A tryptophan on one of the target's helices is the landmark of this site, and both helices of the starting 92-residue minibinder lean against it. The target is YdeE from Bacteroidota, a predicted transcriptional regulator with an AraC-type DNA-binding domain, and the sequence used may be just one of its domains.

Target: MTTTSFNEFHVIGLSVRTRNEDQHITQDIQNLWKKFIDQGTVHTIPNRIEDTMYGIYTDYENGPAGYYTAIVGYKVSTLDNIPEGLVGTTIKDGNYSKFIAKGDVTKDAIPNTWANIWKSDLDRKYTTDFEVYDNRAMDPTNAEVDIFVAVE

Starting binder: MKEEIEEVAEFIQALKRIMKPLMKEIKKAKKKVEELEKKVEENPEDEELIEELEKIQEDLSYAQEVLFFLTIFLAFMIRKYEELIEEAEKKQ

In silico complex, binder last:
Amino acid sequence: MTTTSFNEFHVIGLSVRTRNEDQHITQDIQNLWKKFIDQGTVHTIPNRIEDTMYGIYTDYENGPAGYYTAIVGYKVSTLDNIPEGLVGTTIKDGNYSKFIAKGDVTKDAIPNTWANIWKSDLDRKYTTDFEVYDNRAMDPTNAEVDIFVAVE
Amino acid sequence: MKEEIEEVAEFIQALKRIMKPLMKEIKKAKKKVEELEKKVEENPEDEELIEELEKIQEDLSYAQEVLFFLTIFLAFMIRKYEELIEEAEKKQ
């Protein structure tokens, strides 16, 4: 059984609103990069409880073809006092299918895993999906990244 | 579409160019931490040595954090690049 459950948790991080066919992708990327460079916001996230960094895809609009919010951030104990320019979200407990991206993350390890997820017959909820970057991902050229996909 | 594909590809290459020297510096810093940890273990009352170790550990921790961010950003960019390529092939 590939279903996993865990206690809900909170994340604060940098976000971008995008879609698979985003005609403004260059502008969105430049804005996200500017936030990262200008603010150093990852280091300033308050109430962090882990060193693990999360990549989150949430707030899906119209399933796989619509807009979604991508968030990069840290698990925090509370969503109180979110710094300006950052967002907060809550990863709900529920049914998730777990995938493991192994290999060189600077190349195709992550996109290949997502391609397999995309082609799978999973009954995806399109609520929140997330990637876990912990000690196993400290060398991005030889990493393991857990990917959790919300399922019915 | 074609112009955006090229721009995303350029961002990907720019990220890799930033990440390569950062990864090299992190590897060097990890070796230095190992050396200092041994010296502190042998000289546990040497306050200057302990302070040196703590400073490089703090710098290394921050560098690792930046590398994580760049790694996730790069993975996201590569995924977007492949989505754009696939979409362009469908429109042929």

Nothing here comes from a binding experiment; every structure and every effect is a prediction.

The tryptophan is target W33. The binder's second helix supplies most of the interface, running from target H43 and R48, past a hydrophobic stretch around W33, M53 and Y133, to P111 and W114. Each candidate is compared with the parent sequence, meaning the best design up to that point.

## Candidate 1: K16R

K16R leaves predicted affinity about where it was. On the binder's first helix, lysine only grazes target T106, while arginine hydrogen bonds to that residue's backbone. An exposed bond like this may gain little over bonding to water. The change is not kept.

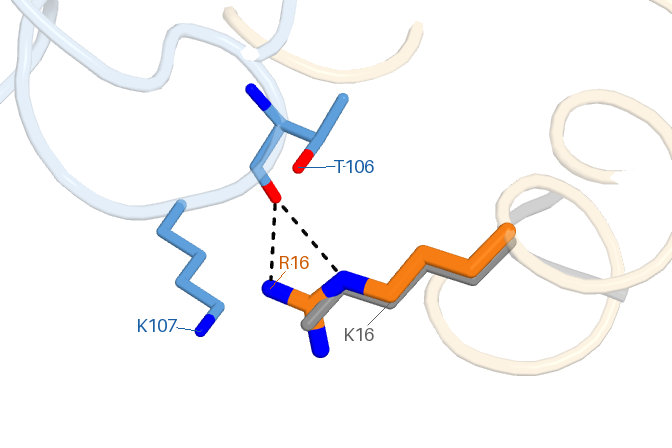
K16R near target T106 and K107, with the old side chain in gray, the new one in orange and target residues in blue. Throughout, dashed lines are the polar contacts of just the one model drawn; only those that persist from model to model count as bonds in the text.

## Candidate 2: I78K

I78K is expected to reduce affinity sharply. The second-helix isoleucine rests against target K107 and P111. Lysine keeps both contacts, bonds to the K107 backbone and forms a salt bridge with target D108. Elsewhere, binder K80 loses its hydrogen bond to target Y68, and the first helix lets go of target Q23 and W33. The attractive local contacts do not explain the drop, and the parent sequence stands.

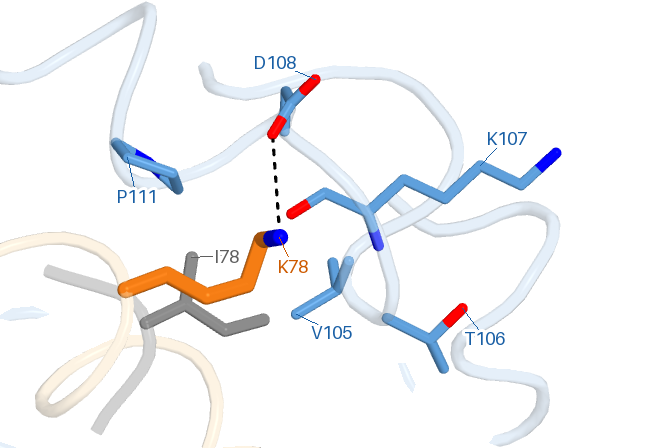
I78K beside target T106, K107, D108 and P111.

## Candidate 3: F11Q+R79L

With F11Q+R79L, predicted affinity falls steeply. Binder F11, on the first helix, covers target I29, whereas glutamine sits against T26 instead. On the second helix, leucine keeps the arginine's contact with target W114 and adds P111 and W118. Losing hydrophobic cover on I29 or a charge at 79 could be costly, but the pair does not tell us which. Both are discarded.

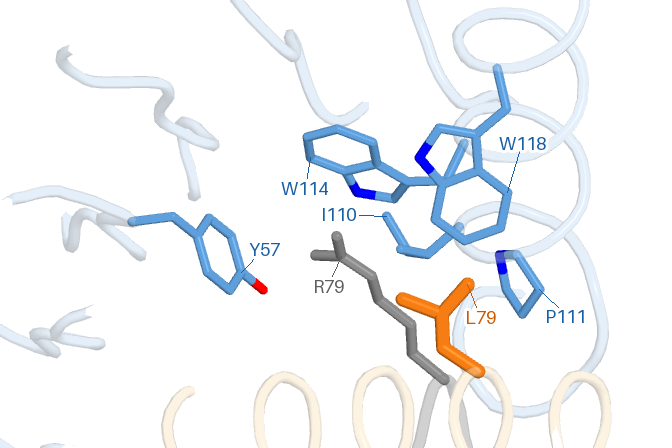
R79L among target Y57, I110, P111, W114 and W118.

## Candidate 4: Y62L

The predicted effect of Y62L is negative. Both side chains meet target H43 at one end of the site, but with leucine present, binder E65 no longer packs against that histidine. A flat aromatic ring may be the better partner for an imidazole, and tyrosine stays.

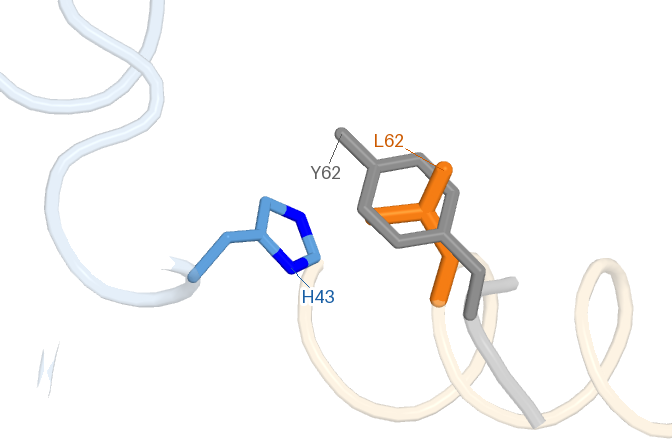
Y62L next to target H43.

## Candidate 5: F11L+L74P

F11L+L74P is strongly disfavored by the calculation. In the parent sequence, binder F11 contacts target I29 and binder L74 contacts target T106. The variant cannot be placed reliably, so there are no new contacts to interpret. Proline is the likelier culprit, since it lacks a backbone NH and would disrupt the main binding helix, though neither change is tested alone. Neither is kept.

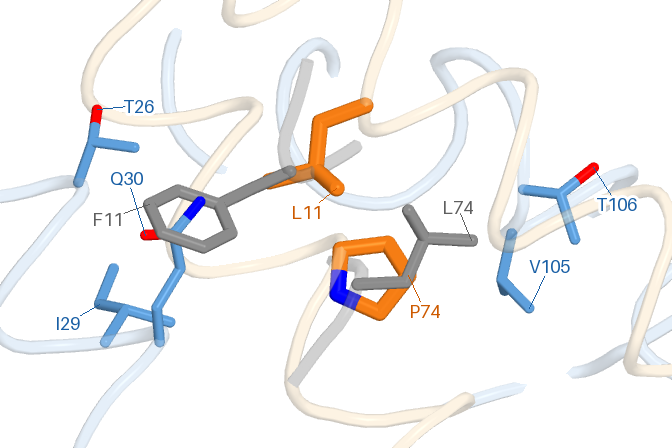
F11L+L74P, with target T26, I29, Q30, V105 and T106.

## Candidate 6: L84K+K91I

The L84K+K91I variant is expected to be a much weaker binder. Late in the second helix, L84 just brushes target I25, and its replacement lies loosely near target N20, E21 and D22. Position 91 has no consistent partner either way. The binder shifts, and its K80 loses the bond to target Y68. Perhaps the changes disturb the binder's own packing, but the contacts cannot establish that. The pair is dropped.

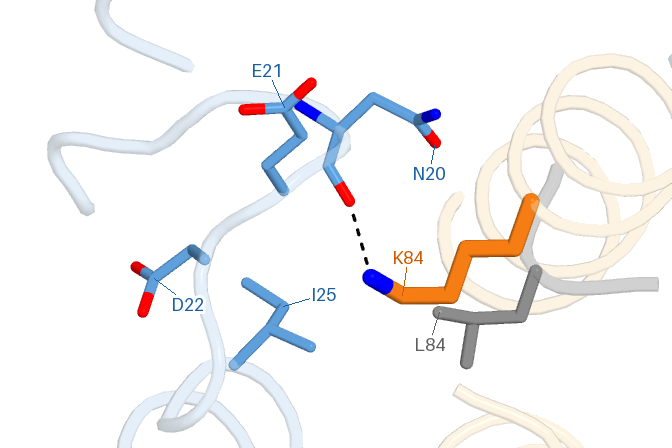
L84K near target N20, E21, D22 and I25.

## Candidate 7: E82R

E82R is expected to enhance affinity. The second-helix glutamate hardly reaches target P111. Arginine lies against that proline, forms a salt bridge with target D108 and hydrogen bonds to target N112. The gain plausibly comes from replacing a negative charge near an aspartate with a long, positive hydrogen bond donor. This becomes the parent sequence.

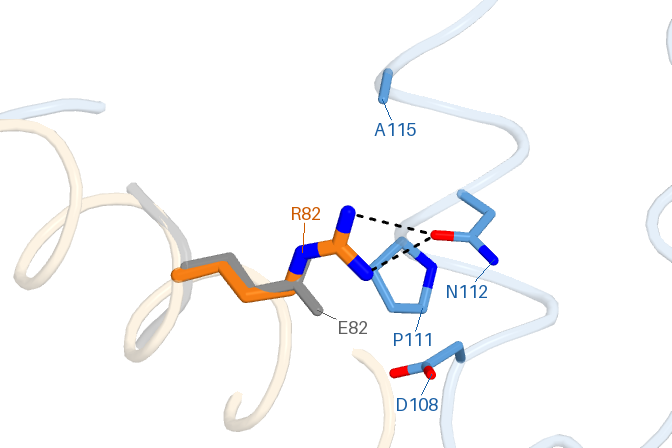
E82R with target D108, P111, N112 and A115.

## Candidate 8: E87K

For E87K, the predicted effect is neutral. Binder E87 sits close to the like charge of target E21. Lysine removes that pairing but finds no stable partner, which suggests this end of the helix contributes little. The parent sequence retains glutamate.

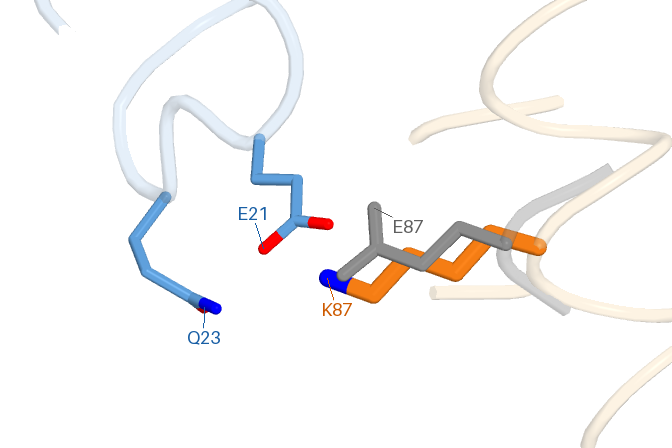
E87K near target E21 and Q23.

## Candidate 9: E65D+A75G

Predicted affinity falls with E65D+A75G. Aspartate preserves the salt bridge from binder position 65 to target R48 and the hydrogen bond to H43, and also bonds to target Y74. Glycine gives up the contact that the methyl of binder A75 makes with target I110. That gap, along with the poorer helix propensity of both new residues, may account for the loss, although their shares are unknown. Neither goes forward.

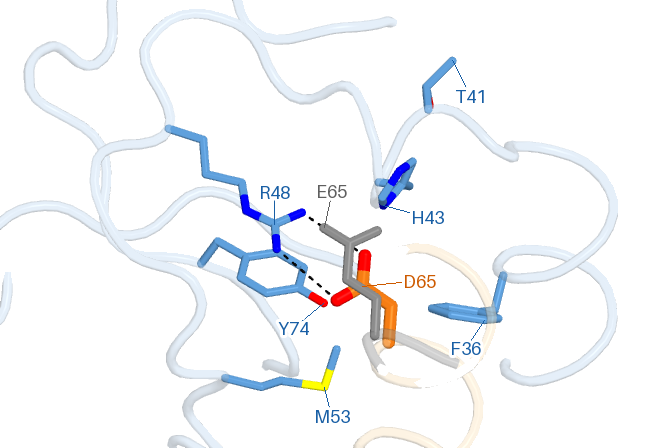
E65D among target H43, R48 and Y74.

## Candidate 10: I72F+F73L

The calculation favors I72F+F73L. In the middle of the second helix, binder I72 contacts target M53, V72 and Y133. Phenylalanine leaves M53, keeps the others and extends across the target's strands to G55, Y57 and E131. Target G55 has no side chain, which probably makes room for the ring.

Next door, leucine keeps the contact of binder F73 with target W33 but gives up L32, which binder F69 now picks up. The helix appears to fit better with its bulk redistributed, though neither change can take the credit alone. Both join E82R in the parent sequence.

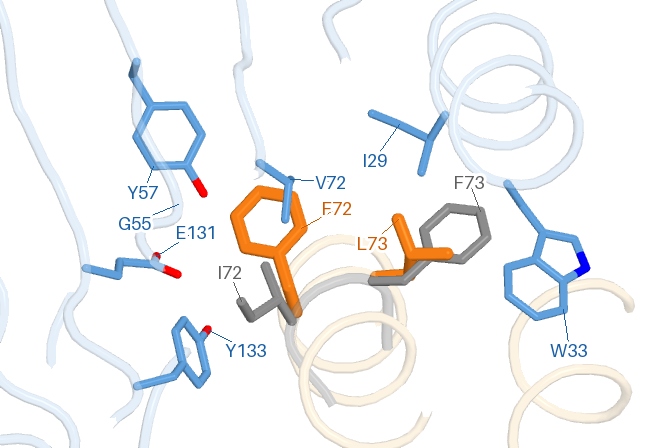
I72F+F73L against target W33, G55, Y57, V72, E131 and Y133.

## Candidate 11: F68Y

F68Y is neither favored nor disfavored by the calculation. Either binder ring nestles among target M53, Y133, A137 and M138, and the added hydroxyl bonds to the backbone of target D134. That bond may merely repay the cost of taking the hydroxyl out of water. Phenylalanine remains.

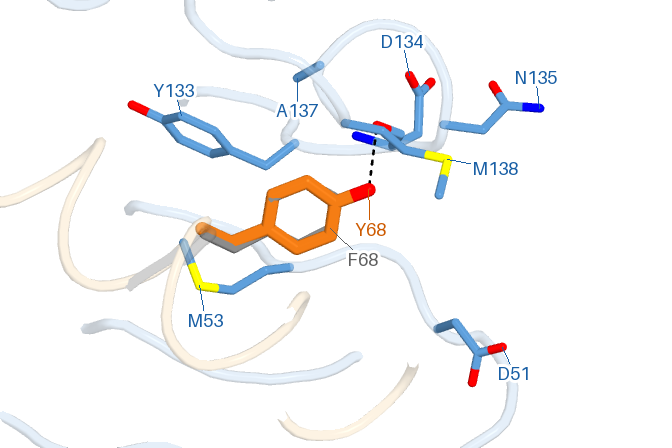
F68Y among target M53, Y133, D134, A137 and M138.

## Candidate 12: I78K+R79K

Predicted affinity holds roughly steady with I78K+R79K. Binder K79 keeps the arginine's hydrogen bond to target Y57 and its contacts with P111 and W114, adding a salt bridge to E131. Binder K78 leaves P111 and pairs with target D108, while binder R82 loses its own bridge to that aspartate. The exchange of partners may cancel some of the benefit, and the parent sequence is unchanged.

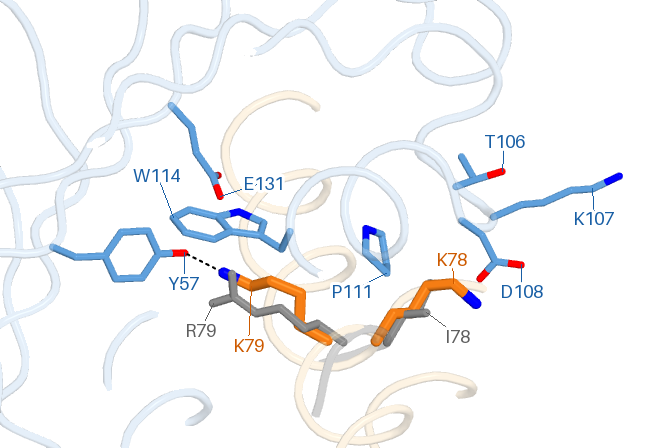
I78K+R79K with target Y57, K107, D108, P111, W114 and E131.

## Candidate 13: I78K

On the current parent sequence, I78K alone has little predicted effect. Lysine again keeps the isoleucine's contacts with target K107 and P111 and bridges to D108, now bonding to the backbones of both T106 and K107. The change that was so costly in candidate 2 is tolerated alongside binder F72, L73 and R82, perhaps because the helix is better anchored. With no clear gain, isoleucine stays.

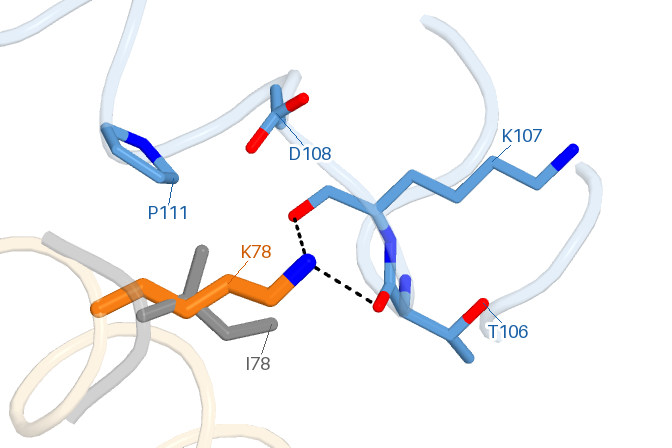
I78K beside target T106, K107, D108 and P111.

## Candidate 14: F76H

F76H is expected to give a weaker binder. Binder F76 spans target I25, I29 and Y57. Histidine gains a hydrogen bond to Y57 but no longer reaches I25, so a smaller, more polar ring seems a poor trade on this greasy patch. It is not adopted.

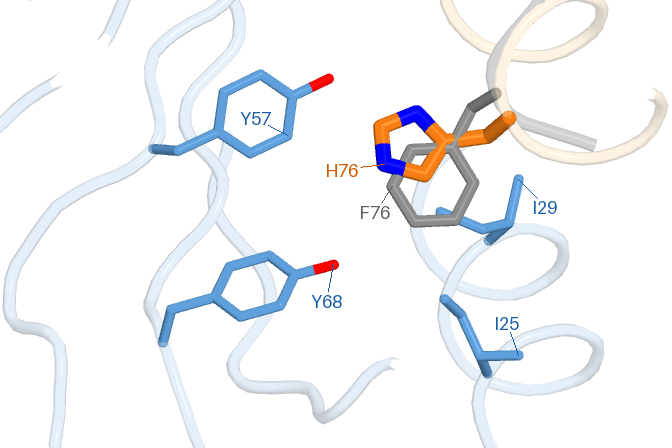
F76H among target I25, I29, Y57 and Y68.

## Candidate 15: F69H

With F69H, predicted affinity barely moves. Binder F69 touches target L14, L32, W33, F36 and V72, and histidine keeps all but the leucines. Staying against the target's aromatic rings may be enough, although the contacts do not show why this swap is milder than F76H. Phenylalanine is retained.

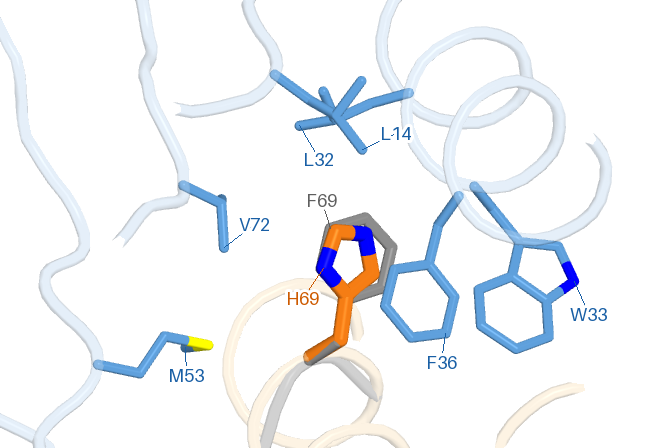
F69H among target L14, L32, W33, F36 and V72.

## What the target wants

The best design is candidate 10, which carries I72F+F73L+E82R. It is expected to be a much stronger binder than the starting design, and its interface is predicted with confidence.

Final binder: MKEEIEEVAEFIQALKRIMKPLMKEIKKAKKKVEELEKKVEENPEDEELIEELEKIQEDLSYAQEVLFFLTFLLAFMIRKYRELIEEAEKKQ

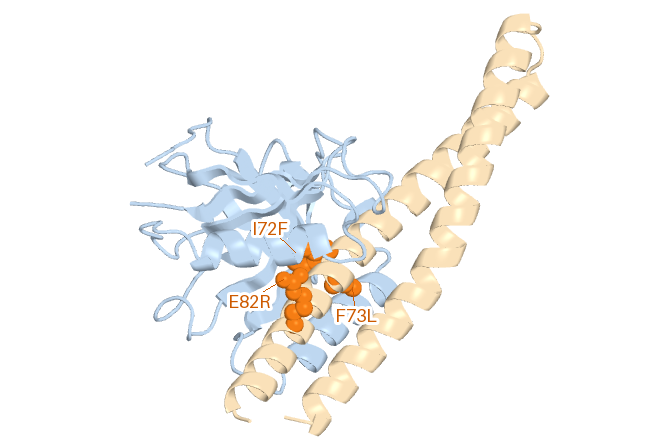
The final complex, with the target in pale blue, the binder in pale orange and side chains that differ from the start as orange spheres.

The predictions favor an unbroken second helix with a hydrophobic center. On the binder, that means phenylalanine at 72 over target G55 and Y57, paired with leucine at 73 against W33, and phenylalanine at 76 covering I25 and I29. Binder position 68 accepts phenylalanine or tyrosine, and 69 accepts phenylalanine or histidine.

Toward the ends of the site, the calculation favors binder R82 facing target D108 and N112, and tyrosine over leucine at 62 beside H43. It also supports keeping an acid at binder 65 near target R48 and a basic residue at 79 by W114, though neither is tested in isolation.

Judging from the paired changes, it is prudent to keep binder F11, A75 and L84 and to avoid proline or glycine within the binding helix. Lysine at 78 is at best neutral and depends on the surrounding sequence. Extra polar contacts at 16, 68, 76 or 78 bring no predicted gain, so a new hydrogen bond or salt bridge is not by itself a reason to keep a change.